# A helical minibinder on a Duganella lectin

Our target was a lectin from Duganella, or possibly one domain of it: MTDHVFEVTWNGSSTPDWTFDGQKKPEQIKVKPGEKIHFKFFQGLAVGDRLYQAVLLSGNETGAEDASPFGRPFPLVLESDNLLTVGKKHGTWGFCIVFSINEEVDKTRFFFVPDPELQVGSRP

We started from this 88-residue minibinder: NEEIEELAELIKEIKKYFKKKFKKAKSPEERKRLKKQRKELLDYLRKLIKALRDKIKAERQQKGSKDSSKEAQLDALKKMLEEIEKMN

The predicted pose of the binder on its target:
């Protein structure tokens, strides 16, 4: 069971659009420790576009120095389930995503999602 | 090679991103964080370039080719990363 959906959507460029729980590019993604985020890439695209690899990397730095919001340091390669669990540390992190799509044998395209910002925990 | 061209396009978008962020950064602390972000991303991109170079070398050895045009393209990608690394 997933608590949240981070969906990357095609927009005709190598810097695609994204939504979080249906909201387009919120200023901050707000989550709590232990929650699960499912990442979706170009869902509903035609045959031939297949996710090859997605990697989350440190983005704009707003918070904890050496950790990610997911309890392990960046870089984070997404496993086949495209699922990350929010870690225990409270704070605010920026991140970016680099991912690649295999359209055909030996035809790989690369995409960059800059700058999502994620806040873990409730603040008074 | 289509993979090299696609990686070049990715690097161009990352360059645009950092150009904007450094232009908008207002404090030494913000600039320090951007430099750390940049280092991490460049380290990852260098690994991608190395992996592609290794793949191309293996293909050349199997075919016995001496064609060096793809090496020049890969060197151009590395120079683009150097440009990004020098931004303030």
């Amino acid at each position: 069971m997933t608590d949240h959906v981070f969906e990357v959507t095609w927009n005709g460029s190598s810097t695609p659009d994204w939504t979080f729980d249906g909201q387009k590019k919120p200023e901050q993604i707000k989550v709590k420790p232990g929650e699960k985020i499912h990442f979706k890439f170009f869902q509903g695209l035609a045959v031939g576009d297949r996710l090859y690899q997605a990697v989350l990397l440190s983005g704009n730095e707003t918070g904890a120095e050496d950790a990610s919001p997911f309890g392990r340091p960046f870089p984070l390669v997404l496993e086949s389930d495209n699922l990350l669990t929010v870690g225990k540390k409270h704070g605010t992190w920026g991140f970016c995503i680099v991912f690649s799509i295999n359209e055909e044998v030996d035809k790989t395209r690369f995409f960059f999602v800059p700058d999502p910002e994620l806040q873990v925990g409730s603040r008074p | 090679n289509e993979e090299i061209e696609e990686l070049a396009e990715l690097i161009k978008e990352i360059k645009k991103y950092f150009k904007k962020k450094f232009k908008k950064a207002k404090s030494p602390e913000e600039r320090k964080r951007l430099k750390k972000q940049r280092k991490e991303l460049l380290d990852y991109l260098r690994k991608l370039i190395k992996a592609l170079r290794d793949k191309i070398k293996a293909e050349r050895q199997q075919k016995g080719s001496k064609d060096s045009s793809k090496e020049a393209q890969l060197d151009a990608l590395k120079k683009m990363l150097e440009e990004i690394e020098k931004m303030n």

Two of the binder's helices lay across the target's strands, covering Val55, Val98, Phe110 and Phe112. Around that greasy patch ran target loops bearing Thr15, Ser58 to Glu61, Asp106 and Asp115. Every structure and outcome you will meet here was computed, and nothing was measured in an assay.

## The loop and the sheet beside it

Our first step changed binder Arg33 to Glu, and predicted affinity went down. The arginine had rested against the target's Glu61 and hydrogen-bonded to its backbone. The mutant had no reliable pose, so repulsion between the two acids is only a guess.

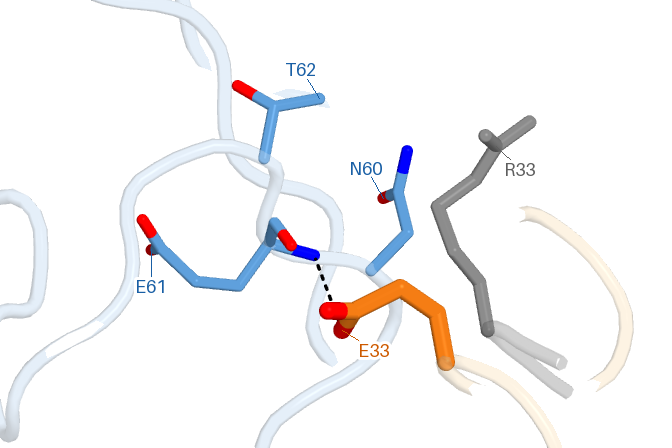
Arg33 to Glu near target Asn60, Glu61 and Thr62, with the old side chain gray, the new one orange and the target blue. The close-ups each come from a single predicted structure, whose polar contacts are dashed; the text goes by what most predictions agree on, which may be fewer bonds.

Back on the starting design, we changed Leu41 to Ile. The computed verdict was a gain, making this the best design so far. Leucine had touched the target's Phe112, whereas isoleucine met Leu57 and Cys96. Branching nearer the backbone may have suited that part of the sheet.

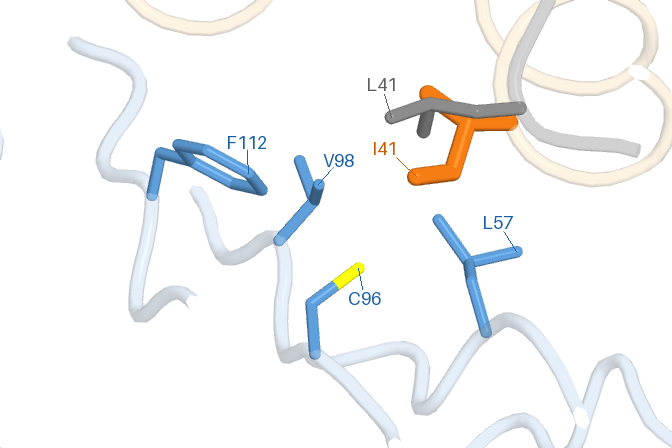
Leu41 to Ile among target Leu57, Cys96, Val98 and Phe112.

## Around the target's Phe112

With Glu13 to Gln and Ile14 to Val, the binder was expected to bind less tightly than the best design so far. Glutamine kept the target's Thr15 and added Phe112, which valine still reached. The second helix lost some loop contacts, but we could not apportion blame between the mutations.

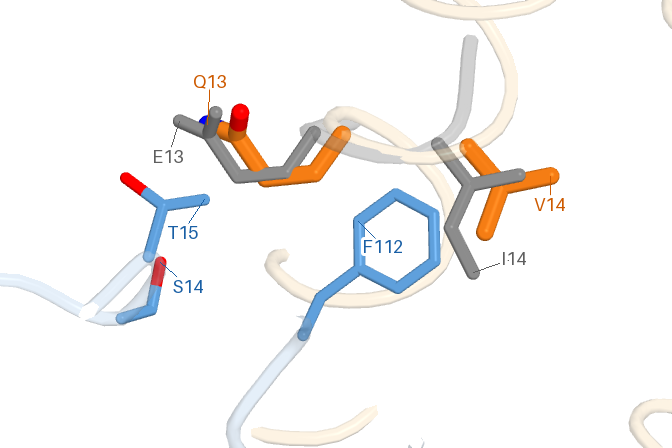
Glu13 to Gln and Ile14 to Val beside target Ser14, Thr15 and Phe112.

Then came Ile14 to Gly, a large predicted impairment, with no trustworthy pose. Isoleucine had leaned on the target's Phe112. Glycine offers no side chain and tends to loosen helices, and either could have mattered.

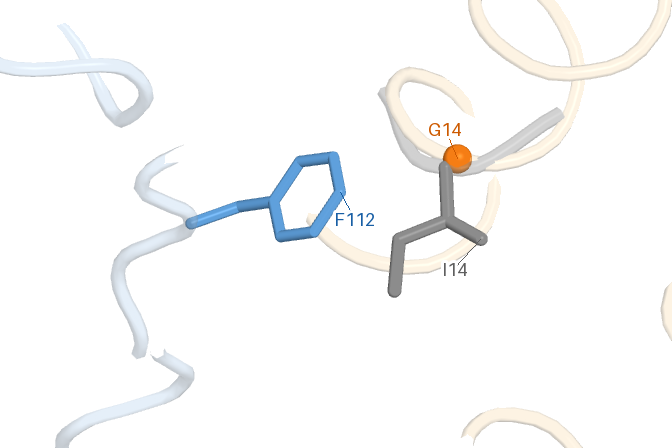
Ile14 to Gly near target Phe112, with the variant laid onto the earlier design's pose.

## Across both helices

We tried Glu29 to Lys, Gln37 to Leu and Glu59 to Lys together; modelled binding rose, and we kept all three. Glutamine had touched the target's Ser58, and leucine added the nonpolar Leu57. Binder Lys59 gained a salt bridge to target Asp106, while position 29 still had no steady partner. The credit belonged to the group.

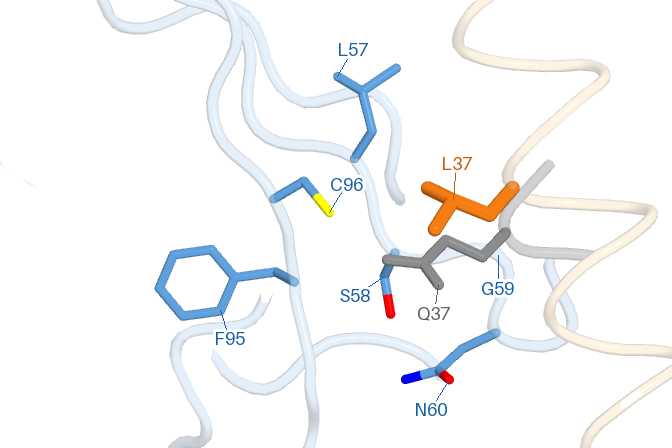
Gln37 to Leu beside target Leu57 to Asn60, Phe95 and Cys96.

Next, Glu13 to Ile sent predicted affinity up, giving a new best design so far. Glutamate had touched only the target's Thr15, while isoleucine also reached Ser14 and Phe112. An uncharged, greasy side chain plausibly sat better beside that ring.

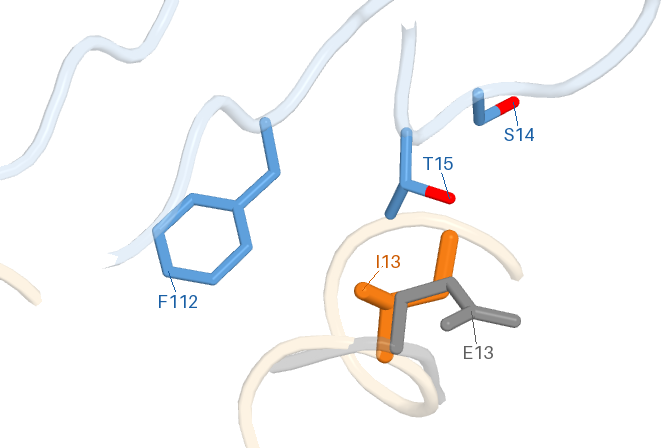
Glu13 to Ile against target Ser14, Thr15 and Phe112.

For Tyr44 to Phe, the computed verdict was a loss. The ring still covered the target's Val55 and Val98, but the hydrogen bond to Gln53 left with the hydroxyl. That suggested a spot wanting both a nonpolar face and a polar tip.

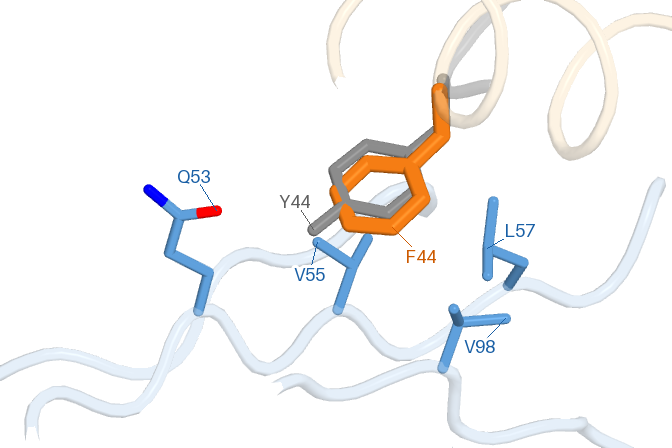
Tyr44 to Phe near target Gln53, Val55, Leu57 and Val98.

With Tyr17 to Trp and Lys36 to Ser, the binder was expected to hold on more tightly, and this became the best design so far. Tryptophan gave up tyrosine's hydrogen bond to target Asp115, but added Cys96 to its contacts with Phe112, Pro114 and Asp115. Serine kept target Gly59 and let go of Glu61, while binder Arg33 formed a salt bridge with Asp115. The broader ring may have helped, though neither mutation was tested alone.

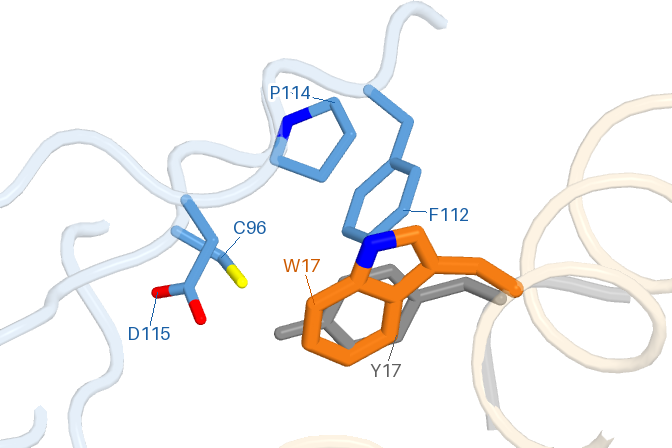
Tyr17 to Trp among target Cys96, Phe112, Pro114 and Asp115.

## The second helix along the loop

Leu37 to His was a large predicted impairment. Leucine had nestled against the target's Leu57, Ser58 and Cys96; histidine kept only Ser58. The binder shifted, and its Arg33 lost two hydrogen bonds to the target's backbone. A polar ring apparently fitted this greasy spot poorly.

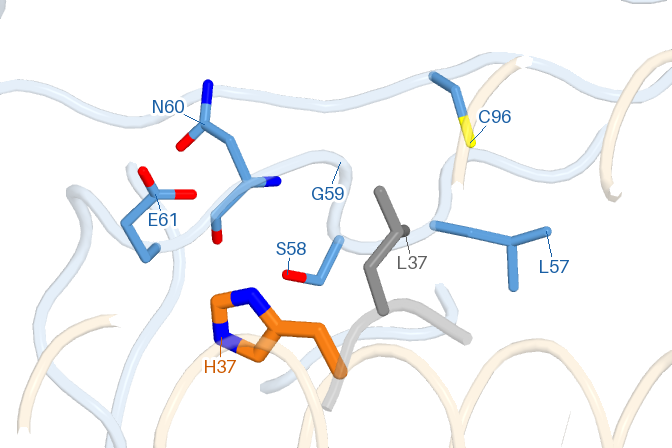
Leu37 to His beside target Leu57 to Glu61 and Cys96.

We tried Asn1 to Ser with Glu40 to Ala, and modelled binding dropped. Position 1 had no lasting contact either way. Glutamate had touched target Leu57 and hydrogen-bonded to the backbone of Ser58 and Gly59, whereas alanine met only Phe74. Those missing bonds were the likelier cause.

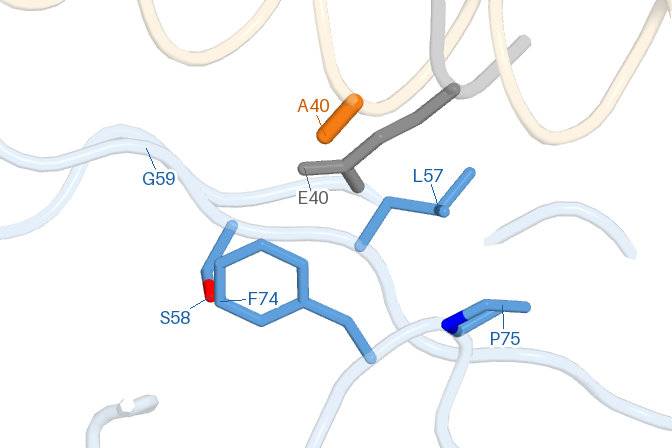
Glu40 to Ala near target Leu57, Ser58, Gly59, Phe74 and Pro75.

Combining Glu40 to Ala, Tyr44 to Phe and Ile56 to Val sent predicted affinity sharply down. Alanine only grazed the target's Leu57 and Ser58, phenylalanine could not bond to Gln53, and position 56 stayed off the interface. Losing two polar anchors together probably compounded the damage.

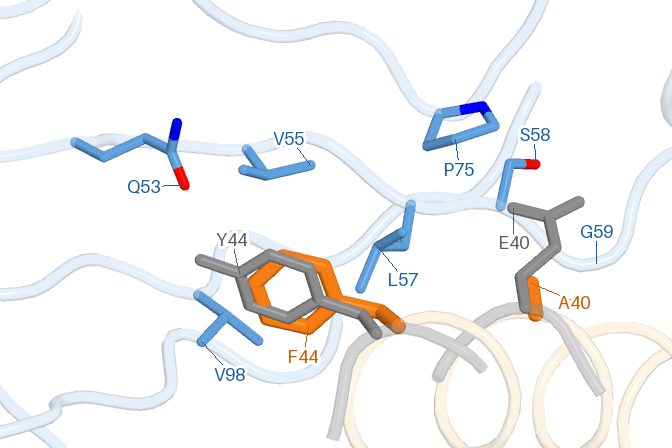
Tyr44 to Phe and Glu40 to Ala near target Gln53, Val55, Leu57 to Gly59 and Val98.

For Glu40 to Pro alone, the computed verdict was a heavy loss. Proline touched the target's Gly59 but made neither of glutamate's backbone hydrogen bonds. It may also have bent the helix.

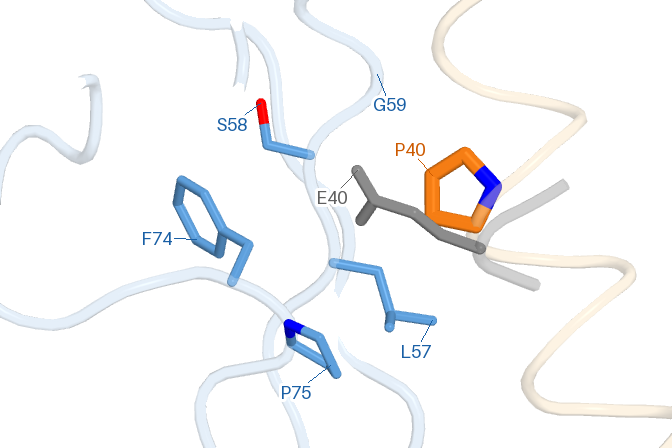
Glu40 to Pro near target Leu57, Ser58, Gly59, Phe74 and Pro75.

With Arg33 to Thr, the binder was expected to bind far less tightly. By now, arginine bonded to the backbone of target Ser58 and Gly94 and paired with Asp115. Threonine merely brushed Ser58 to Asn60. Like glutamate earlier, it lacked the reach and positive charge this position seemed to need.

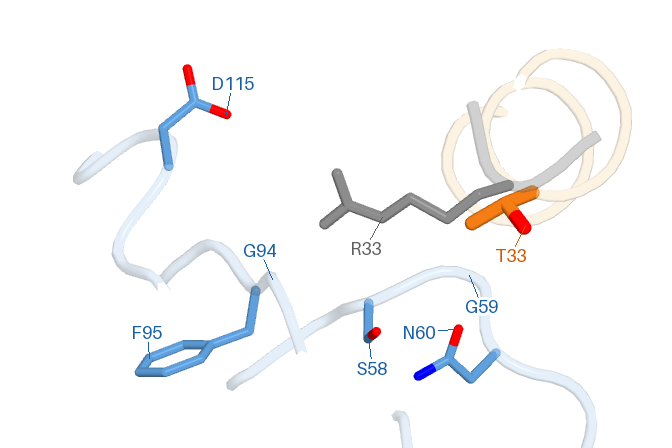
Arg33 to Thr near target Ser58 to Asn60, Gly94, Phe95 and Asp115.

Lys20 to Arg, Glu40 to Ala and Lys70 to Leu together were a predicted impairment. Positions 20 and 70 had no stable target contacts before or after. Alanine again gave up the bonds to the target's loop, the likely common thread among these combinations.

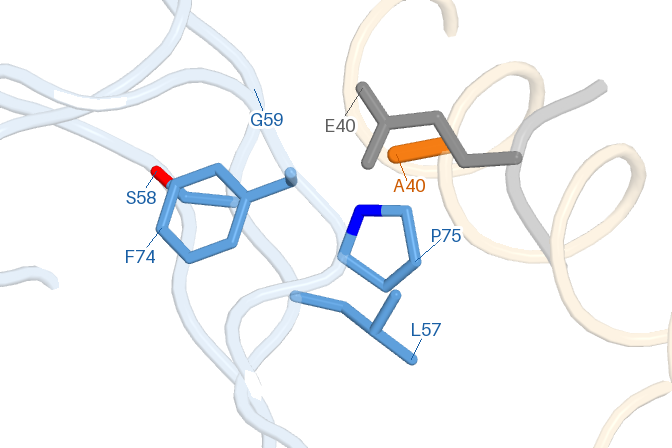
Glu40 to Ala beside target Leu57 to Gly59, Phe74 and Pro75.

## The first helix and its neighbours

We tried Ile13 to Arg, and modelled binding dropped. Arginine hydrogen-bonded to target Ser14 and touched Thr15, whereas isoleucine by now only skimmed those residues and Phe112. The contacts did not explain this result.

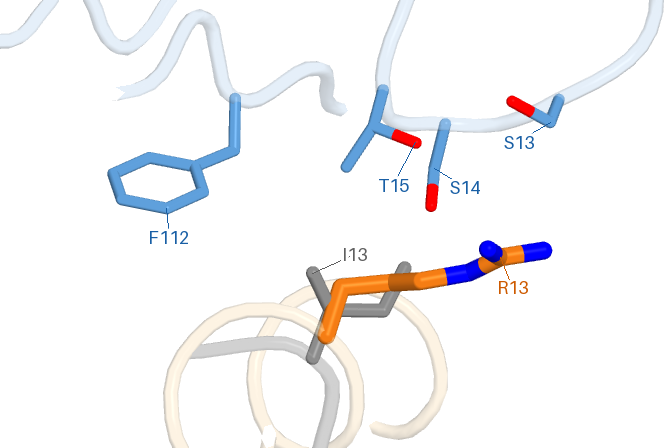
Ile13 to Arg near target Ser13, Ser14, Thr15 and Phe112.

Trp17 to Val with Ile41 to Leu sent predicted affinity sharply down. Valine kept the target's Phe112 but lost Cys96, Pro114 and Asp115. Leucine traded target Leu57 for Phe112, and binder Arg33 lost its backbone bonds. Both mutations plausibly contributed, since leucine had already fared worse than isoleucine.

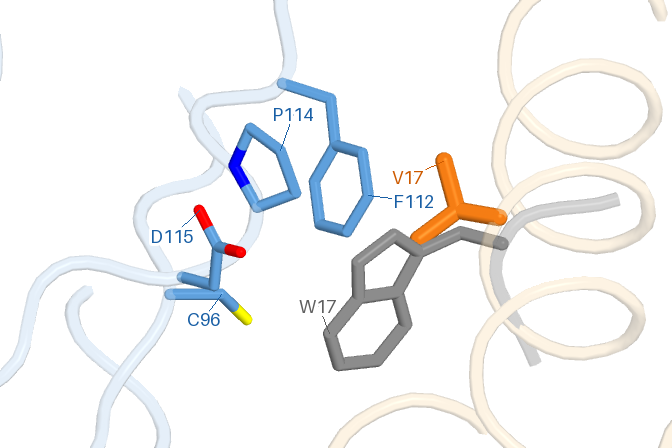
Trp17 to Val among target Cys96, Phe112, Pro114 and Asp115.

## What this surface asks for

The overall best emerged from the step with Tyr17 to Trp and Lys36 to Ser, and also carried Ile13, Lys29, Leu37, Ile41 and Lys59. Its interface was confidently modelled, and it was predicted to bind far better than the start: NEEIEELAELIKIIKKWFKKKFKKAKSPKERKRLKSLRKEILDYLRKLIKALRDKIKAKRQQKGSKDSSKEAQLDALKKMLEEIEKMN

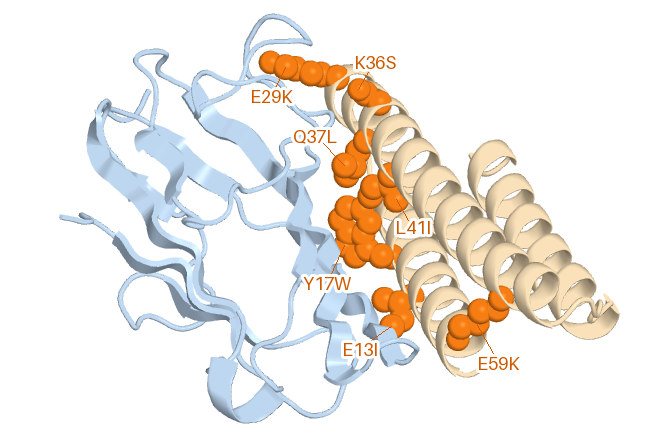
The final complex, with the target pale blue, the binder pale orange and side chains that differ from the start as orange spheres.

So what did the predictions favor? In the middle, they favored nonpolar packing: binder Ile14 and a broad aromatic at 17 against target Phe112, with binder Leu37 and Ile41 against target Leu57. Binder Leu7, Leu10 and Leu48 covered target Phe110, though no step tested them. At binder position 13, isoleucine beat both charged alternatives.

Around that core, they favored polar anchors. Binder Arg33 reached the target's backbone and Asp115, Glu40 held the backbone of target Ser58 and Gly59, and the hydroxyl of Tyr44 met target Gln53. Binder Lys55 and Lys59 paired with target Asp106, although their worth was never isolated.

They argued against glycine at binder position 14, short or acidic residues at 33, histidine at 37, proline at 40 and phenylalanine at 44, and probably against a small residue at 17 or alanine at 40.